Client: My target is a DUF6973 domain-containing protein from Tenacibaculum. The site consists mainly of helical residues, with an adjoining loop.

Target sequence: MLISEKAYQIADSIKKTPLLDGDASGGQVDAFRHAFWMAILRQEIGKTAARSLGKSHEKENYRTYKKSKLEDGVVPDKIATTMDLFNNEVGLSLTRKGGEIPEKSLIYRVINEIYFGRLKVIKKDSVGNFLTCNNKPISLKSLKGKWENNKCLVNSNYKK

Starting 77-residue minibinder: DDELEDLERYLEFLSEFVRQLREEFKRRGIDNEEIFNELLEEMQDSAEDDNGQDFDSPEGFDYYVKKFEKTLDGLEQ

Modelled complex:
């Protein structure tokens, strides 16, 4: 099983628990998946190679956007890409090439990083509407067809 | 399969562990999320360093919850 597929599978299992916010598209579960993926990947192939694969994955987001295809139920945008690259870097910082941190320990570690607010998530209100950094609601209609938009990145422990 | 079942058991364990620690923290009237997160990280560090207890076993659960409680006792003095 590819490391990216394993990271997705673990994140999907976490989504079903109260450990994180249950949000796999710009939320804490999404942040977990990216950081965990990069952390495991660095142990296997080293920092430079892992970062390169992470960047290549995020370049596919732009191609997906251009085709108007969905990723995890949403069309990708620049804010999601920026968030993912940030969270990738946090994940890369957690391990070393040839490291032997057990999978369970690394799961717990990444959850702690999220609780400390060291990752990024996309700002949403309590019902899941996107917000600007000034807490103005952003309609889904206004986001259609736009790579750049007024969504806001906040720390992974952001409340409301 | 066995790997997925083991993962789901661990996540269920971790969910209950965090829940109980949050409730005990709340019960003591300590309203500081940063302190809770620091203690949770210390529990992880302790579990990684400890050779004597399997963290995600019934015995490990009881041991680390009690360790958390003793740490809180020290903070209240």
């Amino acid at each position: 099983m590819l490391i990216s597929e394993k990271a997705y599978q673990i994140a999907d299992s976490i989504k079903k628990t109260p450990l994180l916010d249950g949000d796999a598209s710009g939320g804490q579960v999404d942040a977990f998946r990216h950081a965990f993926w990069m952390a495991i990947l660095r142990q296997e192939i080293g920092k430079t190679a892992a970062r390169s694969l992470g960047k290549s994955h995020e370049k596919e987001n732009y191609r997906t956007y251009k085709k108007s295809k969905l990723e995890d139920g949403v069309v990708p945008d620049k804010i999601a890409t920026t968030m993912d690259l940030f969270n990738n870097e946090v994940g890369l910082s957690l391990t070393r090439k040839g490291g032997e941190i057990p999978e369970k320990s690394l799961i717990y570690r990444v959850i702690n990083e999220i609780y400390f607010g060291r990752l990024k998530v996309i700002k949403k209100d309590s019902v899941g509407n996107f917000l600007t950094c000034n807490n103005k609601p952003i309609s889904l209609k206004s986001l259609k067809g736009k790579w750049e938009n007024n969504k806001c990145l906040v720390n992974s422990n952001y409340k409301k | 399969d066995d790997e997925l079942e083991d993962l789901e058991r661990y996540l269920e364990f971790l969910s209950e562990f965090v829940r109980q620690l949050r409730e005990e923290f709340k019960r003591r009237g300590i309203d500081n999320e940063e302190i809770f997160n620091e203690l949770l990280e210390e529990m992880q560090d302790s579990a990684e360093d400890d050779n004597g207890q399997d963290f995600d076993s019934p015995e490990g659960f009881d041991y680390y919850v009690k360790k958390f409680e003793k740490t809180l006792d020290g903070l209240e003095q």

Consultant: All structures and outcomes here are model predictions, not experimental findings. Each trial mutates the template, the best design so far, and is compared with it.

Client: What do Q44E and E48D do in the binder's second helix?

Consultant: They are predicted to weaken binding greatly, leaving no reliable pose. Originally, Q44 hydrogen-bonds to target S105 and N112, and E48 forms a salt bridge with target R109. Losing an amide donor and shortening an acid may disrupt both attachments.

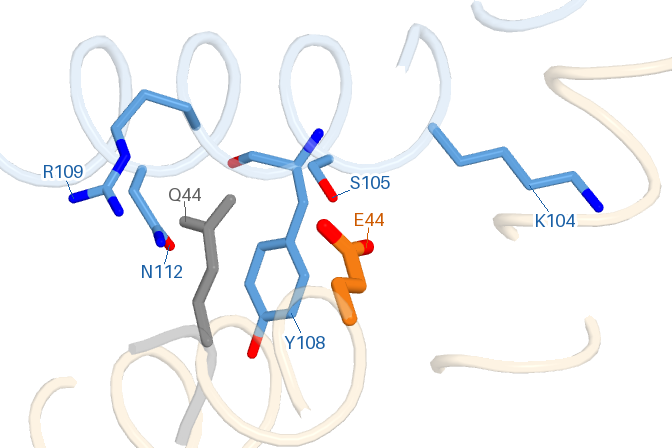
Q44E is overlaid on the earlier pose, old side chain gray and new orange, with target S105, Y108, R109 and N112 in blue. The close-ups each come from a single predicted structure, whose polar contacts are dashed; a bond that most other predictions lack is treated as absent in the text.

Client: And Y10V in the first helix, with L40F in the second?

Consultant: Predicted binding is sharply reduced, and placement becomes uncertain. Y10 normally lies against target K104 and hydrogen-bonds to its backbone, while L40 meets target Y108 and Y115. Valine may be too short to replace tyrosine.

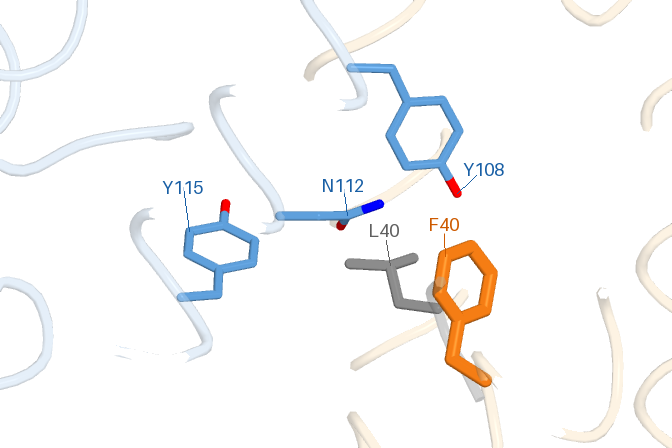
L40F is overlaid on the earlier pose beside target Y108, N112 and Y115.

Client: What about L7N and R22M, both in the first helix?

Consultant: The modelled interaction gets much weaker, without a dependable pose. In the template, L7 rests on target I10 and R22 only grazes target Y115. Polar asparagine probably suits that isoleucine poorly.

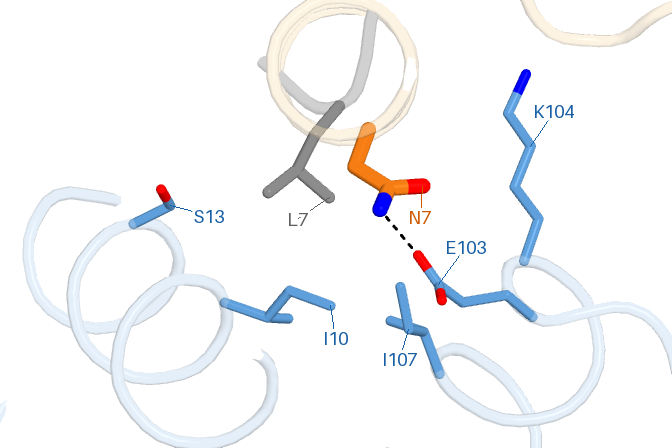
L7N appears with target I10, K104 and I107.

Client: How does V18A fare with the second-helix mutation E33M?

Consultant: The pair is predicted to be strongly deleterious. No clear pose emerges, perhaps because it trims V18's contact with target L19 and removes the charge pairing E33 with target K159.

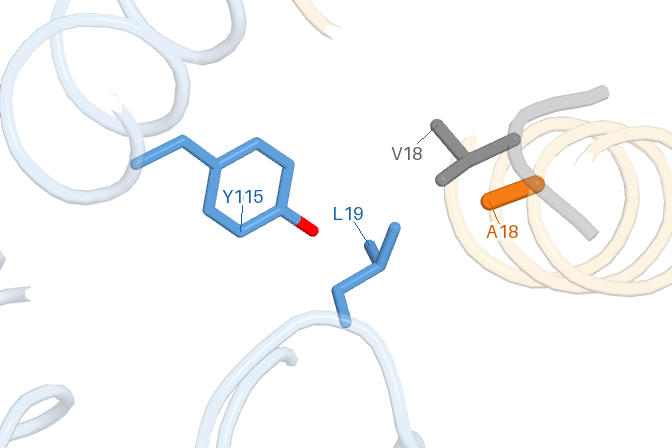
V18A is shown with target L19 and Y115.

Client: What of Y10F and S15A in the first helix?

Consultant: Predicted binding is reduced. F10 touches target K104 and I107 but lacks tyrosine's hydrogen bond, while A15 keeps serine's contacts with target P18 and L19. Binder E41 also loses its salt bridge to target R109, so polar losses may be responsible.

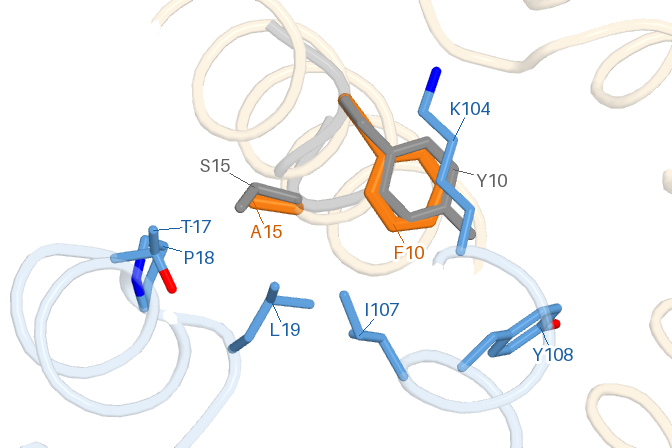
Y10F and S15A appear with target P18, L19, K104 and I107.

Client: Suppose L40A accompanies E48D?

Consultant: The modelled interaction weakens greatly, with no trustworthy pose. Alanine likely leaves a gap where leucine meets target Y108 and Y115, and aspartate may reach target R109 less easily.

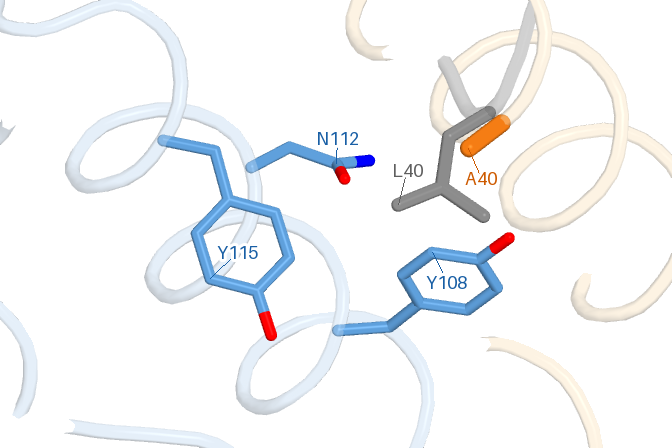
L40A is superimposed on the earlier pose near target Y108 and Y115.

Client: And D6E in the first helix, with E33K?

Consultant: These are predicted to weaken binding severely, and docking is uncertain. D6 and E33 originally pair with target K104 and K159, respectively. D6E preserves its charge, whereas E33K could turn attraction into repulsion.

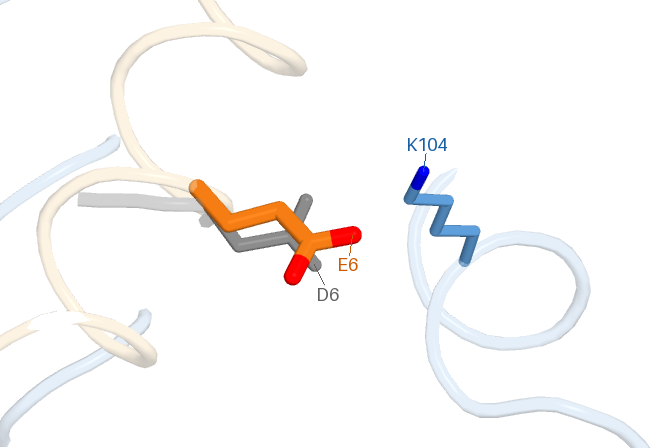
D6E is drawn beside target K104.

Client: What happens with Y10F and L14F, a helical turn apart?

Consultant: The modelled interaction gets weaker. F10 again loses the hydrogen bond, while F14 adds target I111 to leucine's contacts with L19 and Y108. Binder E41 and D45 lose their salt bridges to target R109, suggesting that the added bulk shifts the second helix.

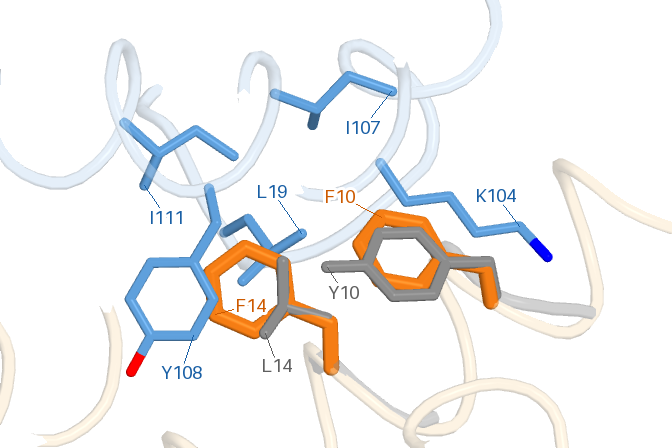
L14F and Y10F appear with target L19, K104, Y108 and I111.

Client: How about L7I with L40F?

Consultant: Predicted binding is improved, making this the template. I7 keeps target I10 and adds K104 and I107; F40 keeps target Y108 and Y115 and adds I111 and N112. Binder E3 and E8 also gain polar contacts. Fuller hydrophobic packing plausibly helps, though neither mutation is tested alone.

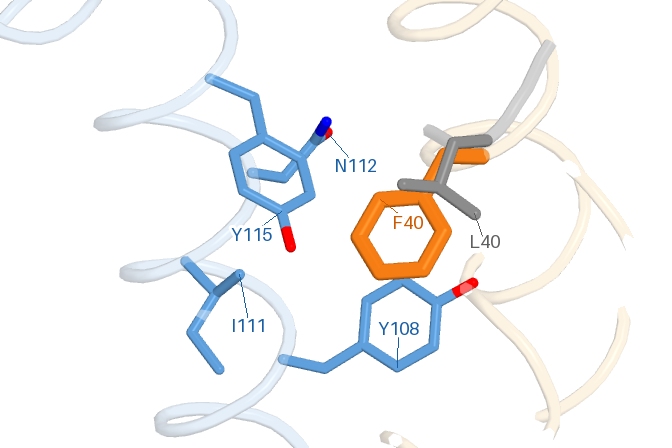
L40F is shown among target Y108, I111, N112 and Y115.

Client: What follows from Q44L and the loop mutation Q53I?

Consultant: They are predicted to be beneficial, and both carry forward. L44 stays against target Y108 but gives up glutamine's hydrogen bond to target S105. Meanwhile, binder D45 and E48 gain hydrogen bonds to that patch, which may compensate. Position 53 has no persistent target contact either way.

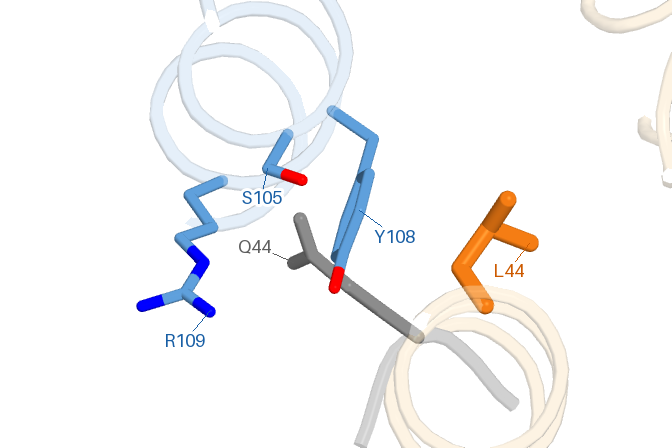
Q44L appears with target S105, Y108 and R109.

Client: And L14W with E41A in the second helix?

Consultant: Predicted binding is greatly reduced, and the pose is unresolved. L14 sits against target L19 in the template, whereas E41 merely brushes target N112 and F116. Tryptophan may be too bulky here.

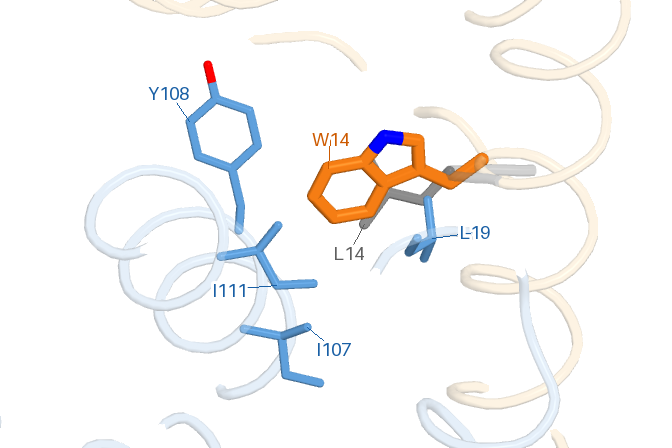
L14W is drawn with target L19, Y108 and I111.

Client: What do E3M and L4K do near the binder's amino terminus?

Consultant: They are predicted to be highly deleterious. M3 cannot keep glutamate's salt bridge to target K6, K4 loses leucine's faint contacts with target Q9 and S13, and binder I7 leaves target I10. A more positive helix may suit this lysine-bearing patch poorly.

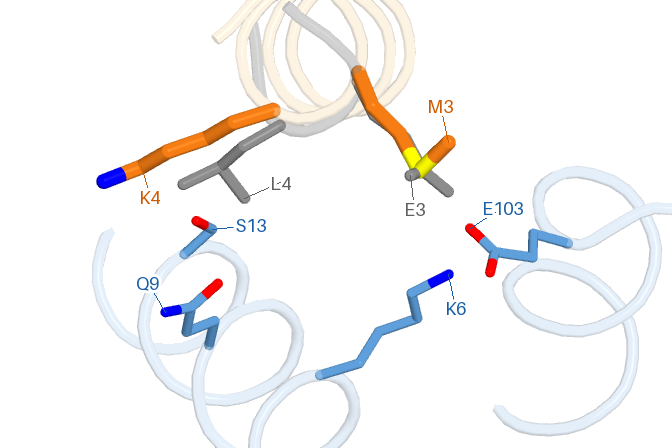
E3M and L4K appear with target K6, Q9, S13 and E103.

Client: What about E8T and L14N along the first helix?

Consultant: The modelled interaction becomes far weaker, with no convincing placement. Threonine may not reproduce E8's hydrogen bond to target S13, and asparagine offers target L19 a polar neighbour instead of leucine.

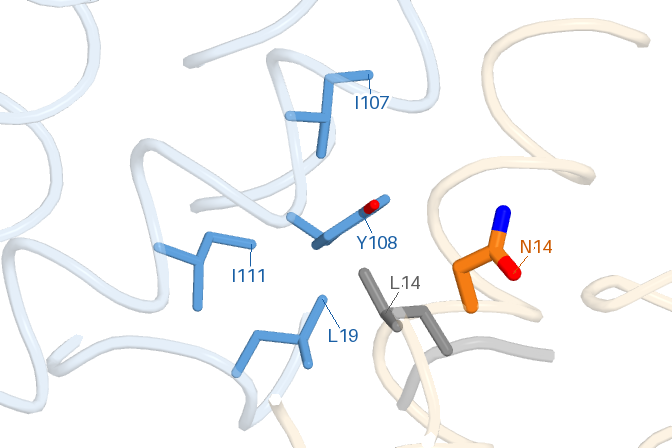
L14N is laid over the earlier pose near target L19, Y108 and I111.

Client: And E8D with V18G?

Consultant: This pair is predicted to weaken binding substantially, leaving the pose in doubt. Aspartate may fall short of target S13, while glycine removes the side chain touching target L19 and could loosen the helix.

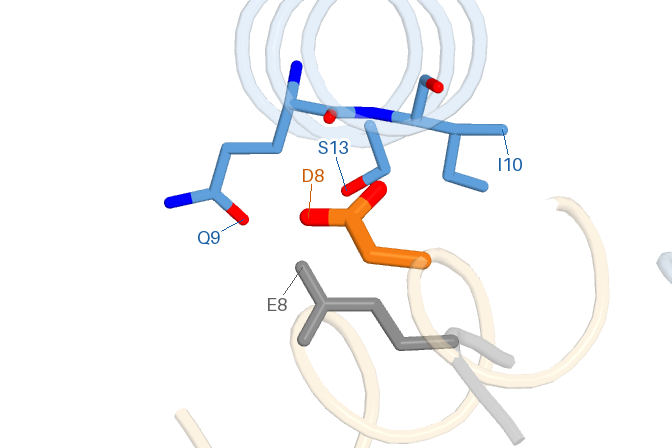
E8D is overlaid on the earlier pose beside target Q9, I10 and S13.

Client: How does the trial with Y10F and E41L turn out?

Consultant: The modelled interaction gets stronger, and both join the template. F10 retains target K104 and I107 without the hydrogen bond. Position 41, previously in marginal contact, now hydrogen-bonds through its backbone to target N112, and binder F40 regains target Y108. Leucine may seat the helix better, but its contribution is not isolated.

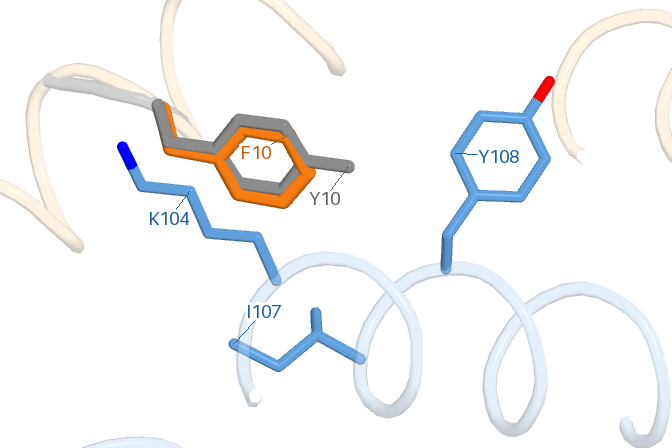
Y10F is shown with target K104, I107 and Y108.

Client: What of N37L in the second helix and F68S in the third?

Consultant: Predicted binding is markedly reduced. L37 still touches target Y115 and F116 but loses asparagine's hydrogen bonds to target N112 and Y115. Position 68 has no lasting target contact, though serine there might destabilize the binder's fold.

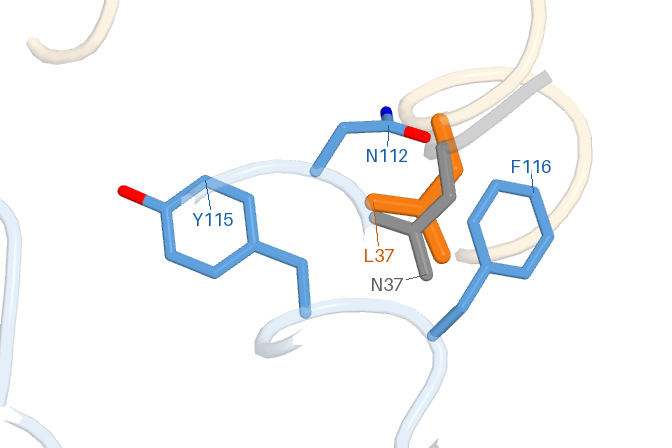
N37L appears with target N112, Y115 and F116.

Client: And D2M with V18K, in the first helix?

Consultant: They are predicted to be very deleterious. Previously unengaged, position 2 now reaches target K6, E103 and K104, while K18 trades target L19 for Y115. Binder E3 and D6 lose their salt bridges, so the new contacts may displace more useful ones.

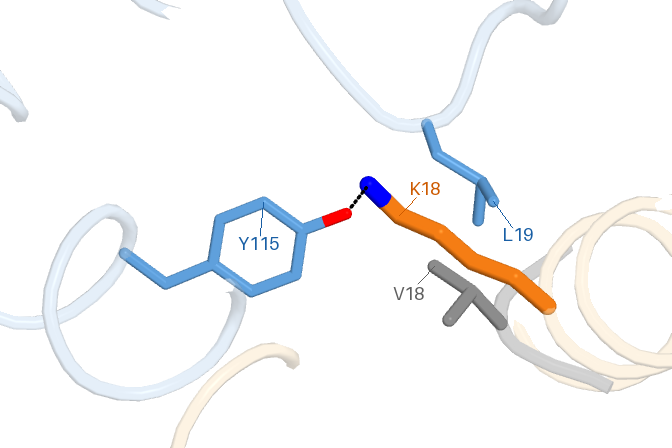
V18K is drawn with target L19 and Y115.

Client: What about R22F with the second-helix mutation E34M?

Consultant: The modelled interaction gets much weaker. Glancing contacts become closer packing, F22 on target Y115 and M34 on target F116. However, binder N37 loses Y115 and binder E38 loses F116, suggesting competition for those target rings.

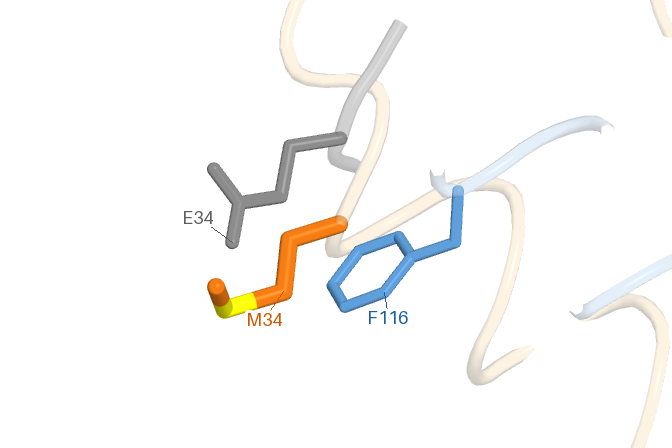
E34M is shown beside target F116.

Client: Which design comes out best overall?

Consultant: The one carrying L7I, Y10F, L40F, E41L, Q44L and Q53I. Its predicted binding is greatly improved over the start, and its interface is confidently modelled.

Final sequence: DDELEDIERFLEFLSEFVRQLREEFKRRGIDNEEIFNELFLEMLDSAEDDNGIDFDSPEGFDYYVKKFEKTLDGLEQ

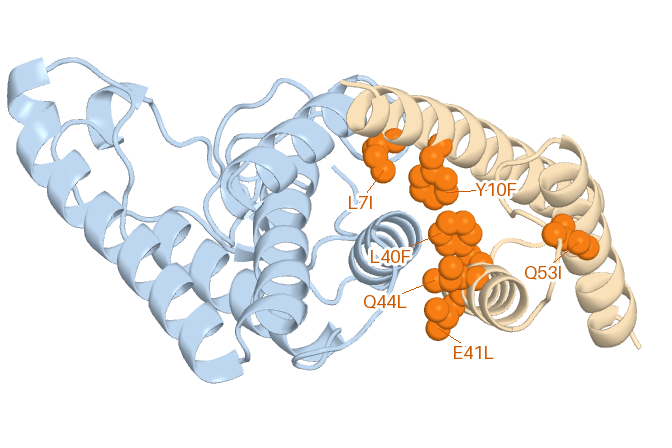
The final complex shows the target in pale blue and the binder in pale orange, with mutated side chains as orange spheres.

Client: So what does this target want from a binder?

Consultant: The predictions favor a hydrophobic centre with polar edges. On the binder's first helix, I7 and F10 cover target K104 and I107, L11 meets target I14, and aliphatic L14 and V18 meet target L19. On the second, aromatic F40 and aliphatic L44 lie against target Y108, with L41 alongside and N37 hydrogen-bonding to target Y115.

Around these, they favor acids: binder E3 for target K6, D6 and D56 for target K104, D45 and E48 for target R109, and E8 for target S13.

They disfavor shortening or removing those acids, small or polar replacements in the hydrophobic centre, aromatic bulk at binder position 14, and crowding binder N37. Because the mutations come in pairs, these preferences are inferences, and an added contact should always be weighed against what it displaces.